Reshaping a nanobody against an Smr domain-containing protein

A threonine on one strand of the target offered its backbone for hydrogen bonding, and the starting nanobody's CDR3 loop lay alongside it. The target was an Smr domain-containing protein from Triparma, possibly just one domain of it. All structures here were computer models, and all effects on binding were predicted from them rather than measured.

Target sequence: MGILISCFRGGNEDTFDPVITTKQEQVKDQSFATAEITKLRSEANRLQSERHTLITQSQTAYKSNKKSLAHTLSLRSKSLLPKITSLNARAVSLILSSQNLSSGVIDLHGLYLPEVLPLLSSFISDSKNYKTILIITGAGHHSKAHDKPVIRPKVEEYLTSKNYKWKEVHKRGAIEVELKGTLHYKQT

Starting nanobody: QVQLVESGGGLAKPGGSLRLSCVATGTILIILDAGWYRQAPGKDRELVAEIDIFGFTKYADSVKGRFTISRDDAKNAVYLQMSDLKSEDTAVYYCNIEAVYRESDHIYIDDYWGQGTRVTVSS

Computed backbone of the complex, before any changes:
Amino acid sequence: MGILISCFRGGNEDTFDPVITTKQEQVKDQSFATAEITKLRSEANRLQSERHTLITQSQTAYKSNKKSLAHTLSLRSKSLLPKITSLNARAVSLILSSQNLSSGVIDLHGLYLPEVLPLLSSFISDSKNYKTILIITGAGHHSKAHDKPVIRPKVEEYLTSKNYKWKEVHKRGAIEVELKGTLHYKQT
Amino acid sequence: QVQLVESGGGLAKPGGSLRLSCVATGTILIILDAGWYRQAPGKDRELVAEIDIFGFTKYADSVKGRFTISRDDAKNAVYLQMSDLKSEDTAVYYCNIEAVYRESDHIYIDDYWGQGTRVTVSS
């Protein structure tokens, strides 16, 4: 189920936005490249869990007036950050390497929220020779706390804040953005 | 433009299997949603299976557990694996794809239909 391109289709539902969360759990179907991406993301998550455990242990040690132990545990937790960052960066690189970004289409499926806006900014800059581009965000339809559509609203907020004209493409979890001609007016 | 090439139909016996293929050709960038529909003689066209861009699937009740839709985005292809075929599966099967293509500096999103492939299930 690992499809890199996003869209949701429901009978009576008035939203196209699945994306939200549970994605790694409910969608793992892409074969070779997805397996490596999943491996990188799983190891990063494992290290993040270890880091959070160390932080908790550090706080407990501090409350018990064991300040030297608390400091050691805090330093150990921080020592995991470079590897976590590296693993996630490699996952992002693999996700993007399977795409033809020079065509003016980007699929944000599989990216974490902190990864999205810097990437989107770069993608738009690289695509400015097109009049329109397509951003595939996935459609989210929330039902539980982790089902909220996280990526699409942030992309829409970003585009609006930069005064891009955009529209949701019919029921597909994608956003069409107009790049040329509308943002250069300085005349009053 | 985008064109659809369907294949894999033909004659099968009850309990048999067939695999339908639908390949989008032309200047396609990406397939969004895809599905298979069928039309038996004298009947309306009905949805058989659909798959969205995330890989979520939906099936007609009459084929659940027997048919599986899948996609291969690297090949711009959509498949319908039909197993445990029954005589009531006899119909012309149509592929439907919503696809993105670029013409000049604009993108377009349109629906495309195959010409149909015949499936006959008889003893």

Residues are numbered sequentially along each chain, not by an antibody scheme.

The first variant put lysine in place of Arg102 and valine in place of Ile107, both in CDR3. Arg102 had hydrogen-bonded to the backbone of target Ser103 and Thr132 and rested against Tyr130. Ile107 had bonded through its backbone to target Thr132 and touched Ile133 and Leu134. The predicted outcome was a loss of binding. No reliable pose emerged, so contacts could not explain it.

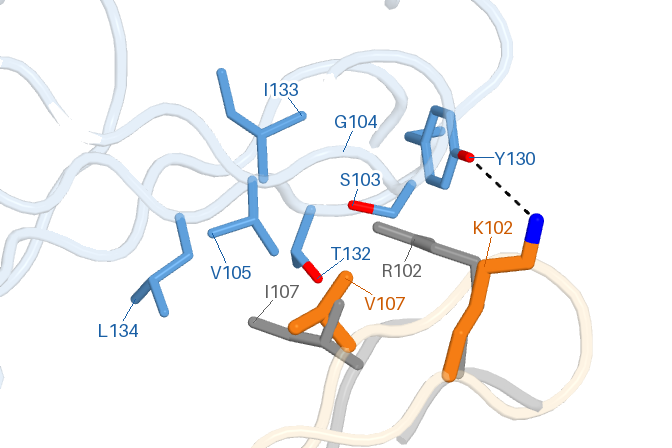
Lysine in place of Arg102 and valine in place of Ile107, with old side chains gray, new ones orange, and target residues including Ser103, Thr132 and Leu134 blue. Each close-up shows one of several predicted models, with close polar atoms joined by dashes; a bond that most other predictions lack is treated as absent in the text.

Next came phenylalanine alone in place of Arg102, the binder's link to target Ser103, Tyr130 and Thr132. Given this change, the nanobody was expected to bind worse. Its pose was again uncertain, but a phenyl ring cannot donate arginine's hydrogen bonds, which may account for the loss.

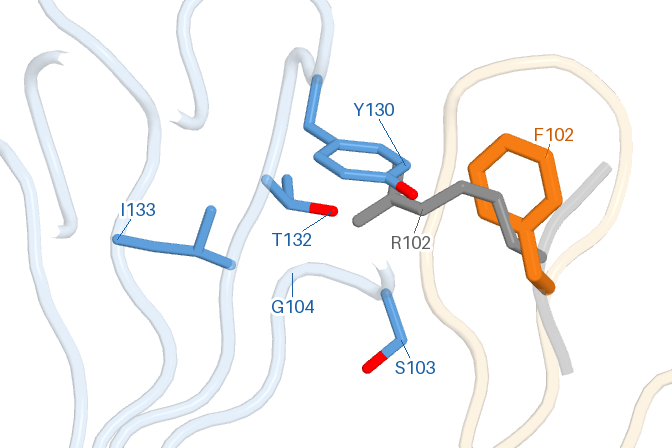
Phenylalanine in place of Arg102, near target Ser103, Tyr130 and Thr132.

Tyrosine in place of Phe54, which lay against target His109 and Gly138 from CDR2, was paired with leucine in place of Ile107, beside the target strand. Against the running best, still the starting design, the prediction was a tie. Tyr54 added a hydrogen bond to the backbone of target Gly138, and Leu107 added contact with target Thr132. The extra contacts brought no evident benefit, and neither change was kept.

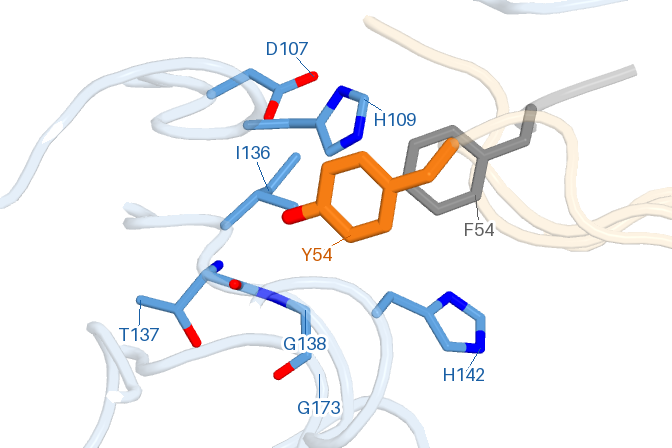
Tyrosine in place of Phe54, near target His109 and Gly138.

Another variant had arginine in place of Val100, which touched target Leu134 from CDR3, and serine in place of the hydrogen-bonding Arg102. It was computed to bind more weakly than the running best and gave no dependable pose. Serine may have been too short to reach the target backbone, or a charge may have suited the leucine poorly.

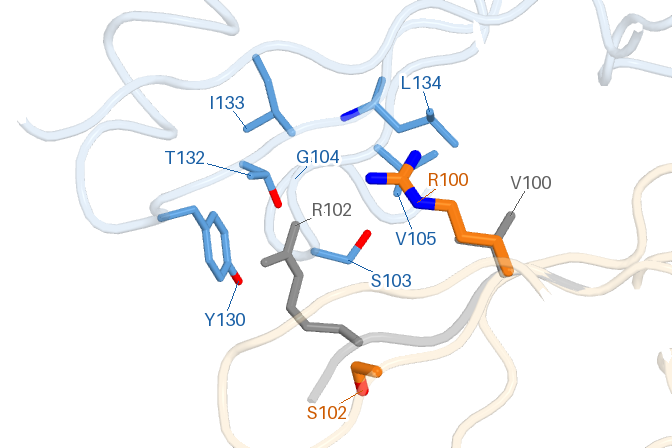
Arginine in place of Val100 and serine in place of Arg102, laid onto the earlier pose near target Thr132 and Leu134.

In CDR1, lysine was tried in place of Ile30, which only grazed target Ile136. The bottom line was improved predicted binding. In a shifted pose, Lys30 formed a salt bridge with target Asp107 and lay against Ile136, while binder Leu29 reached target Val105. Lysine probably suited this spot because its carbon chain could cover a nonpolar residue while its tip met an acid. This variant became the running best.

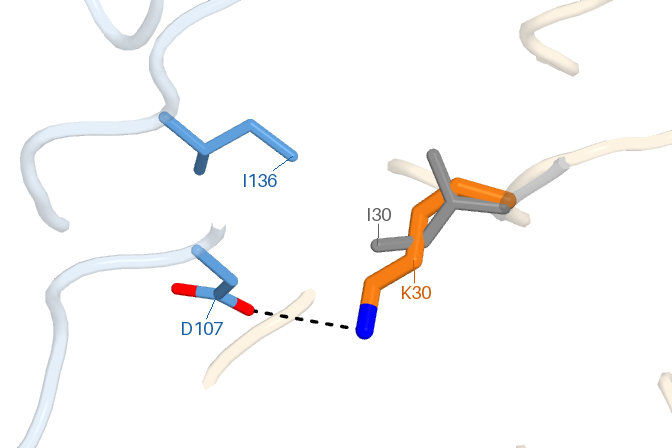
Lysine in place of Ile30, near target Asp107 and Ile136, with the old binder laid onto the new pose.

Leucine in place of Ile53 then came with glycine in place of Asp105. In CDR2, Ile53 had touched target Ile136. In CDR3, Asp105 had leaned on target Tyr130 and Lys131 and paired backbone to backbone with Lys131 and Thr132. The modelled outcome was a gain in binding. Leu53 kept its contact, Gly105 kept only the backbone pairing, and the backbone of binder Ser104 gained a hydrogen bond to target Lys131. Glycine's flexibility may have let the loop settle, although leucine could also have contributed. Both changes were carried forward.

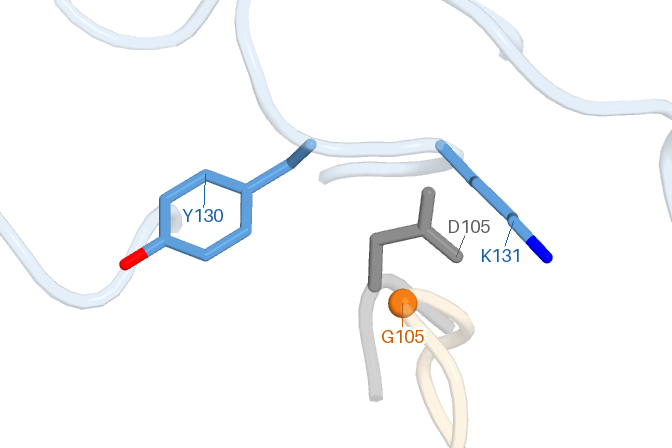
Glycine in place of Asp105, near target Tyr130 and Lys131.

Glutamine went in place of Asp33, a CDR1 residue that by then hydrogen-bonded to target His170 and formed a salt bridge with Lys171. With this change, the nanobody was expected to bind far worse. Gln33 bonded to target Arg172 instead, and binder Ile107 lost contact with target Leu134. This basic stretch of the target seemed to favor a negative charge, which an amide lacks.

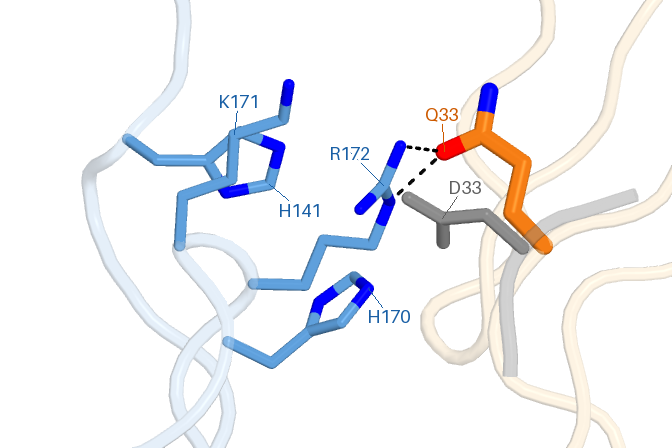
Glutamine in place of Asp33, near target His170, Lys171 and Arg172.

Tyrosine in place of Phe54 returned, now with valine in place of Ile107. The phenylalanine had touched target His109, Gly138 and Ala139, and the isoleucine had lain along target Thr132 to Leu134. The predicted advantage went to the variant, which became the running best. Tyr54 hydrogen-bonded to target Asp107 and stayed against His109, while binder Lys30 lost its salt bridge. Val107 added contacts with target Thr132 and Glu176, and binder Ile109 reached target Leu134. The new hydroxyl may have helped, as may valine's compact, strand-friendly shape. Each change had appeared in a discarded variant, so its value probably depended on the surrounding residues.

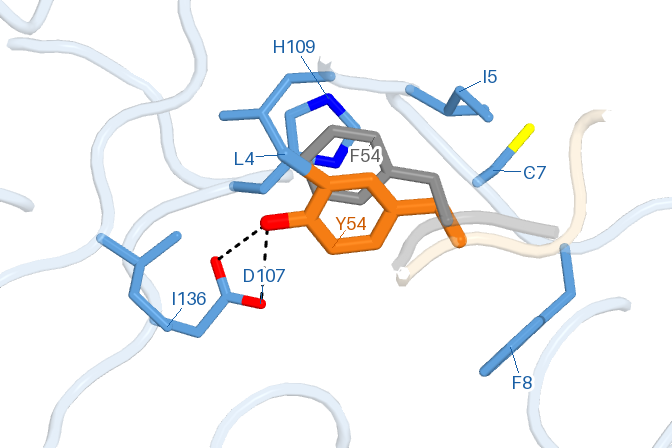
Tyrosine in place of Phe54, near target Asp107 and His109, with the old binder laid onto the new pose.

The next variant carried glutamine in place of Lys30, which still touched target Ile136, and methionine in place of Tyr54, the partner of target Asp107 and His109. It was modelled as binding more weakly than the running best. It took a different pose, with Gln30 bonded to the backbone of target Asn100 and Met54 against target Ile95 and His109. Removing both side chains that had engaged target Asp107 may have unmoored this side of the interface.

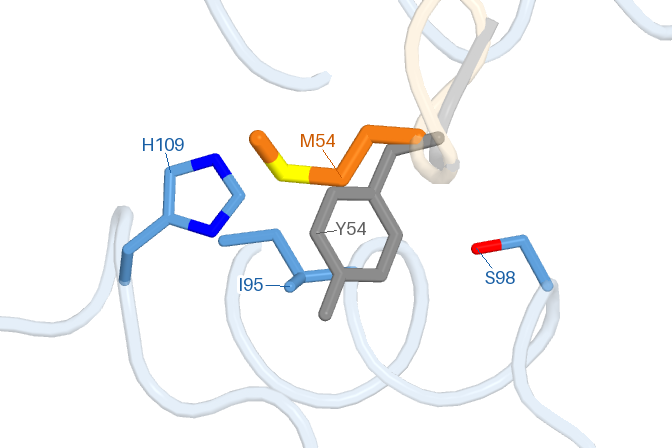
Methionine in place of Tyr54, near target Ile95 and His109, with the old binder laid onto the new pose.

In CDR3, glycine in place of Ser104, which brushed target Lys131, accompanied valine in place of Ile109, which touched target Leu134 and Val169. Overall, predicted binding was unaffected. Gly104 remained at the margin, and Val109 kept only target Leu134, suggesting that the reach to Val169 mattered little. The running best stood.

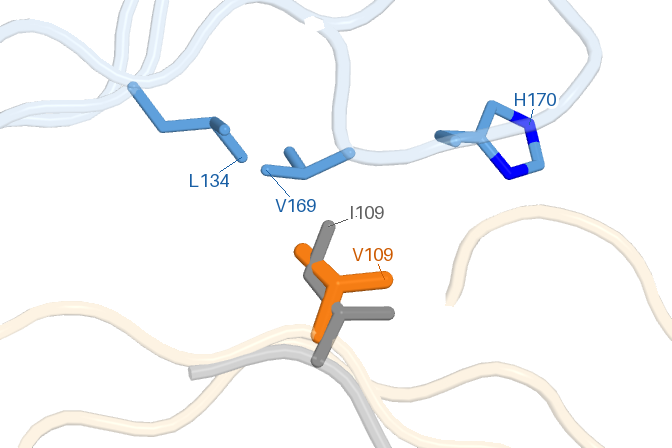
Valine in place of Ile109, near target Leu134 and Val169.

Valine in place of Ile31 in CDR1 was combined with glycine in place of Phe56 in CDR2. Ile31 had no lasting contact, whereas Phe56 lay against target Arg9 and His142. The computed outcome was no real change in binding. Neither new residue held on to the target, so the ring's contacts were apparently dispensable. The pair was not adopted.

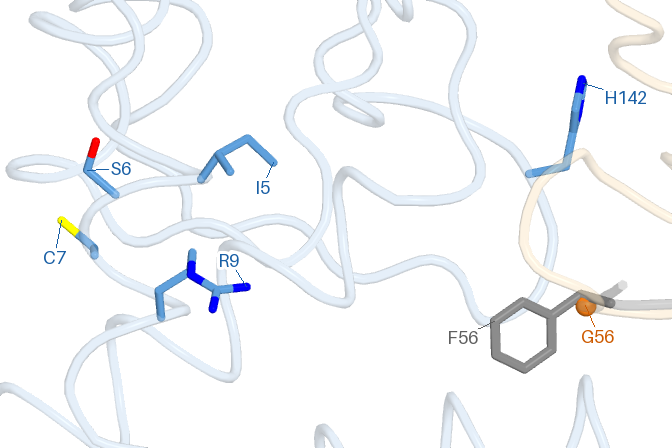
Glycine in place of Phe56, near target Arg9 and His142.

Methionine in place of Ala34, a CDR1 residue without a regular target partner, came with glycine in place of the peripheral Ser104. So changed, the nanobody was expected to bind no differently. Binder Glu98 gained contact with target His170, but neither new residue engaged the target appreciably, which probably explained the tie. Neither was kept.

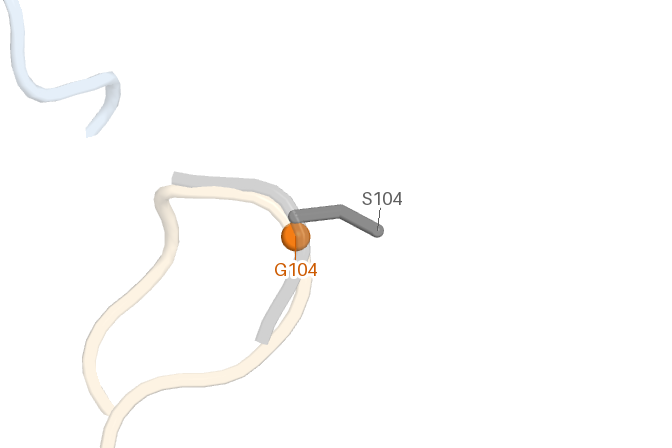
Glycine in place of Ser104, with no target residue close enough to be drawn.

Threonine in place of Gly55, which made no consistent contact from CDR2, was joined by histidine in place of Arg102, still bonded to target Ser103 and Thr132. The predicted advantage lay with the running best. Thr55 found no partner, and His102 touched target Tyr130 but made neither hydrogen bond. Binder Leu29 and Val107 also lost contacts. A need for arginine's long reach would fit every replacement tried there, though threonine may have shared the blame.

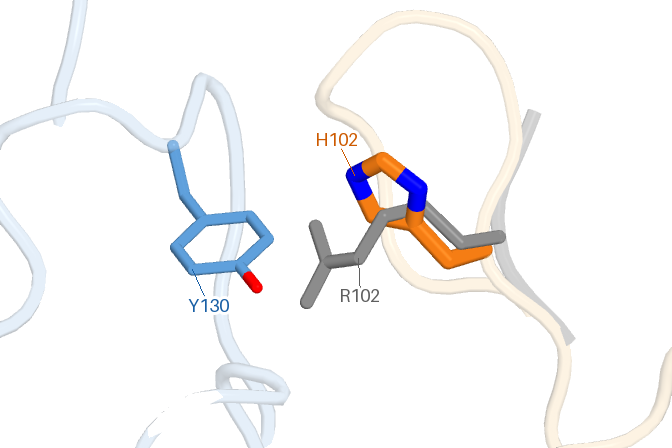
Histidine in place of Arg102, near target Tyr130, with the old binder laid onto the new pose.

Threonines were then put in place of Ser104, which skimmed target Lys131, and Gly105, which paired with the backbone of target Lys131 and Thr132. The result was poorer predicted binding. Thr104 only grazed target Tyr130, while Thr105 kept the pairing and pressed against Tyr130 and Lys131. Binder Leu29 lost target Val105, and binder Val107 lost target Glu176, so the added bulk may have displaced the nanobody.

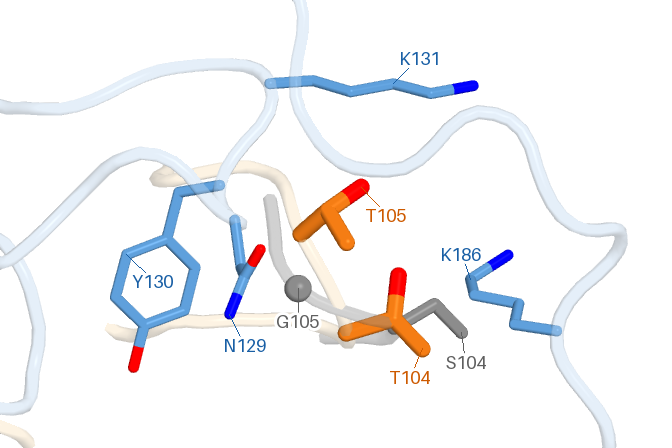
Threonines in place of Ser104 and Gly105, near target Tyr130 and Lys131.

Proline alone was tried in place of the backbone-paired Gly105. The predicted outcome was a loss of binding. Pro105 retained backbone bonding and touched target Tyr130 and Lys131, but the same contacts elsewhere disappeared as with the threonines. This isolated change suggested that glycine's small size or flexibility was worth more than local packing.

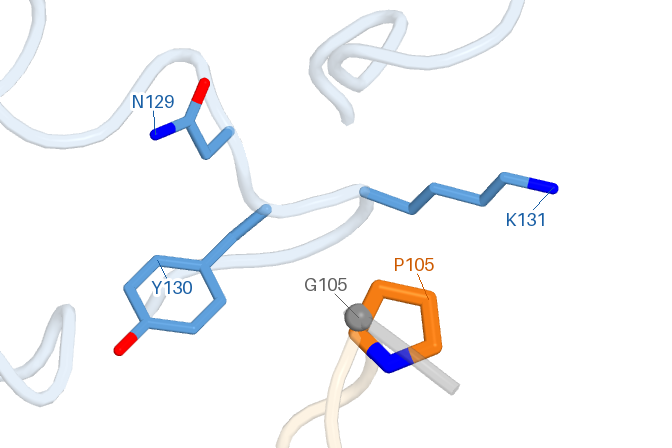
Proline in place of Gly105, near target Asn129, Tyr130 and Lys131.

The best design overall carried Lys30, Leu53, Tyr54, Gly105 and Val107. It was predicted to bind far better than the start, with moderate confidence in its modelled interface.

Final nanobody: QVQLVESGGGLAKPGGSLRLSCVATGTILKILDAGWYRQAPGKDRELVAEIDLYGFTKYADSVKGRFTISRDDAKNAVYLQMSDLKSEDTAVYYCNIEAVYRESGHVYIDDYWGQGTRVTVSS

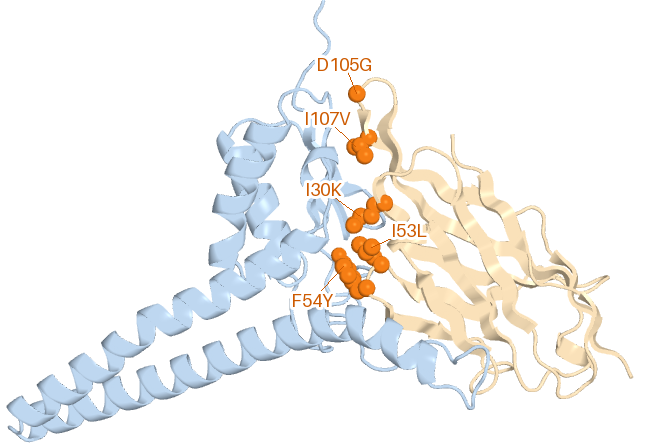
The final complex, with the target pale blue, the binder pale orange and side chains that differ from the start as orange spheres.

The predictions favored a CDR3 that ran along target Lys131 to Leu134, with arginine at binder position 102 to reach the target backbone, glycine at 105, and aliphatic side chains at 100, 107 and 109. Beside it, they favored lysine at 30 and an aliphatic residue at 53 over target Ile136, and tyrosine at 54 facing target Asp107 and His109, a gain seen only together with valine at binder position 107. They also favored keeping the binder's Asp33, although the final contacts did not explain why. They disfavored neutralizing that acid, replacing binder Arg102, adding bulk at Gly105, or giving up Lys30 and Tyr54 together.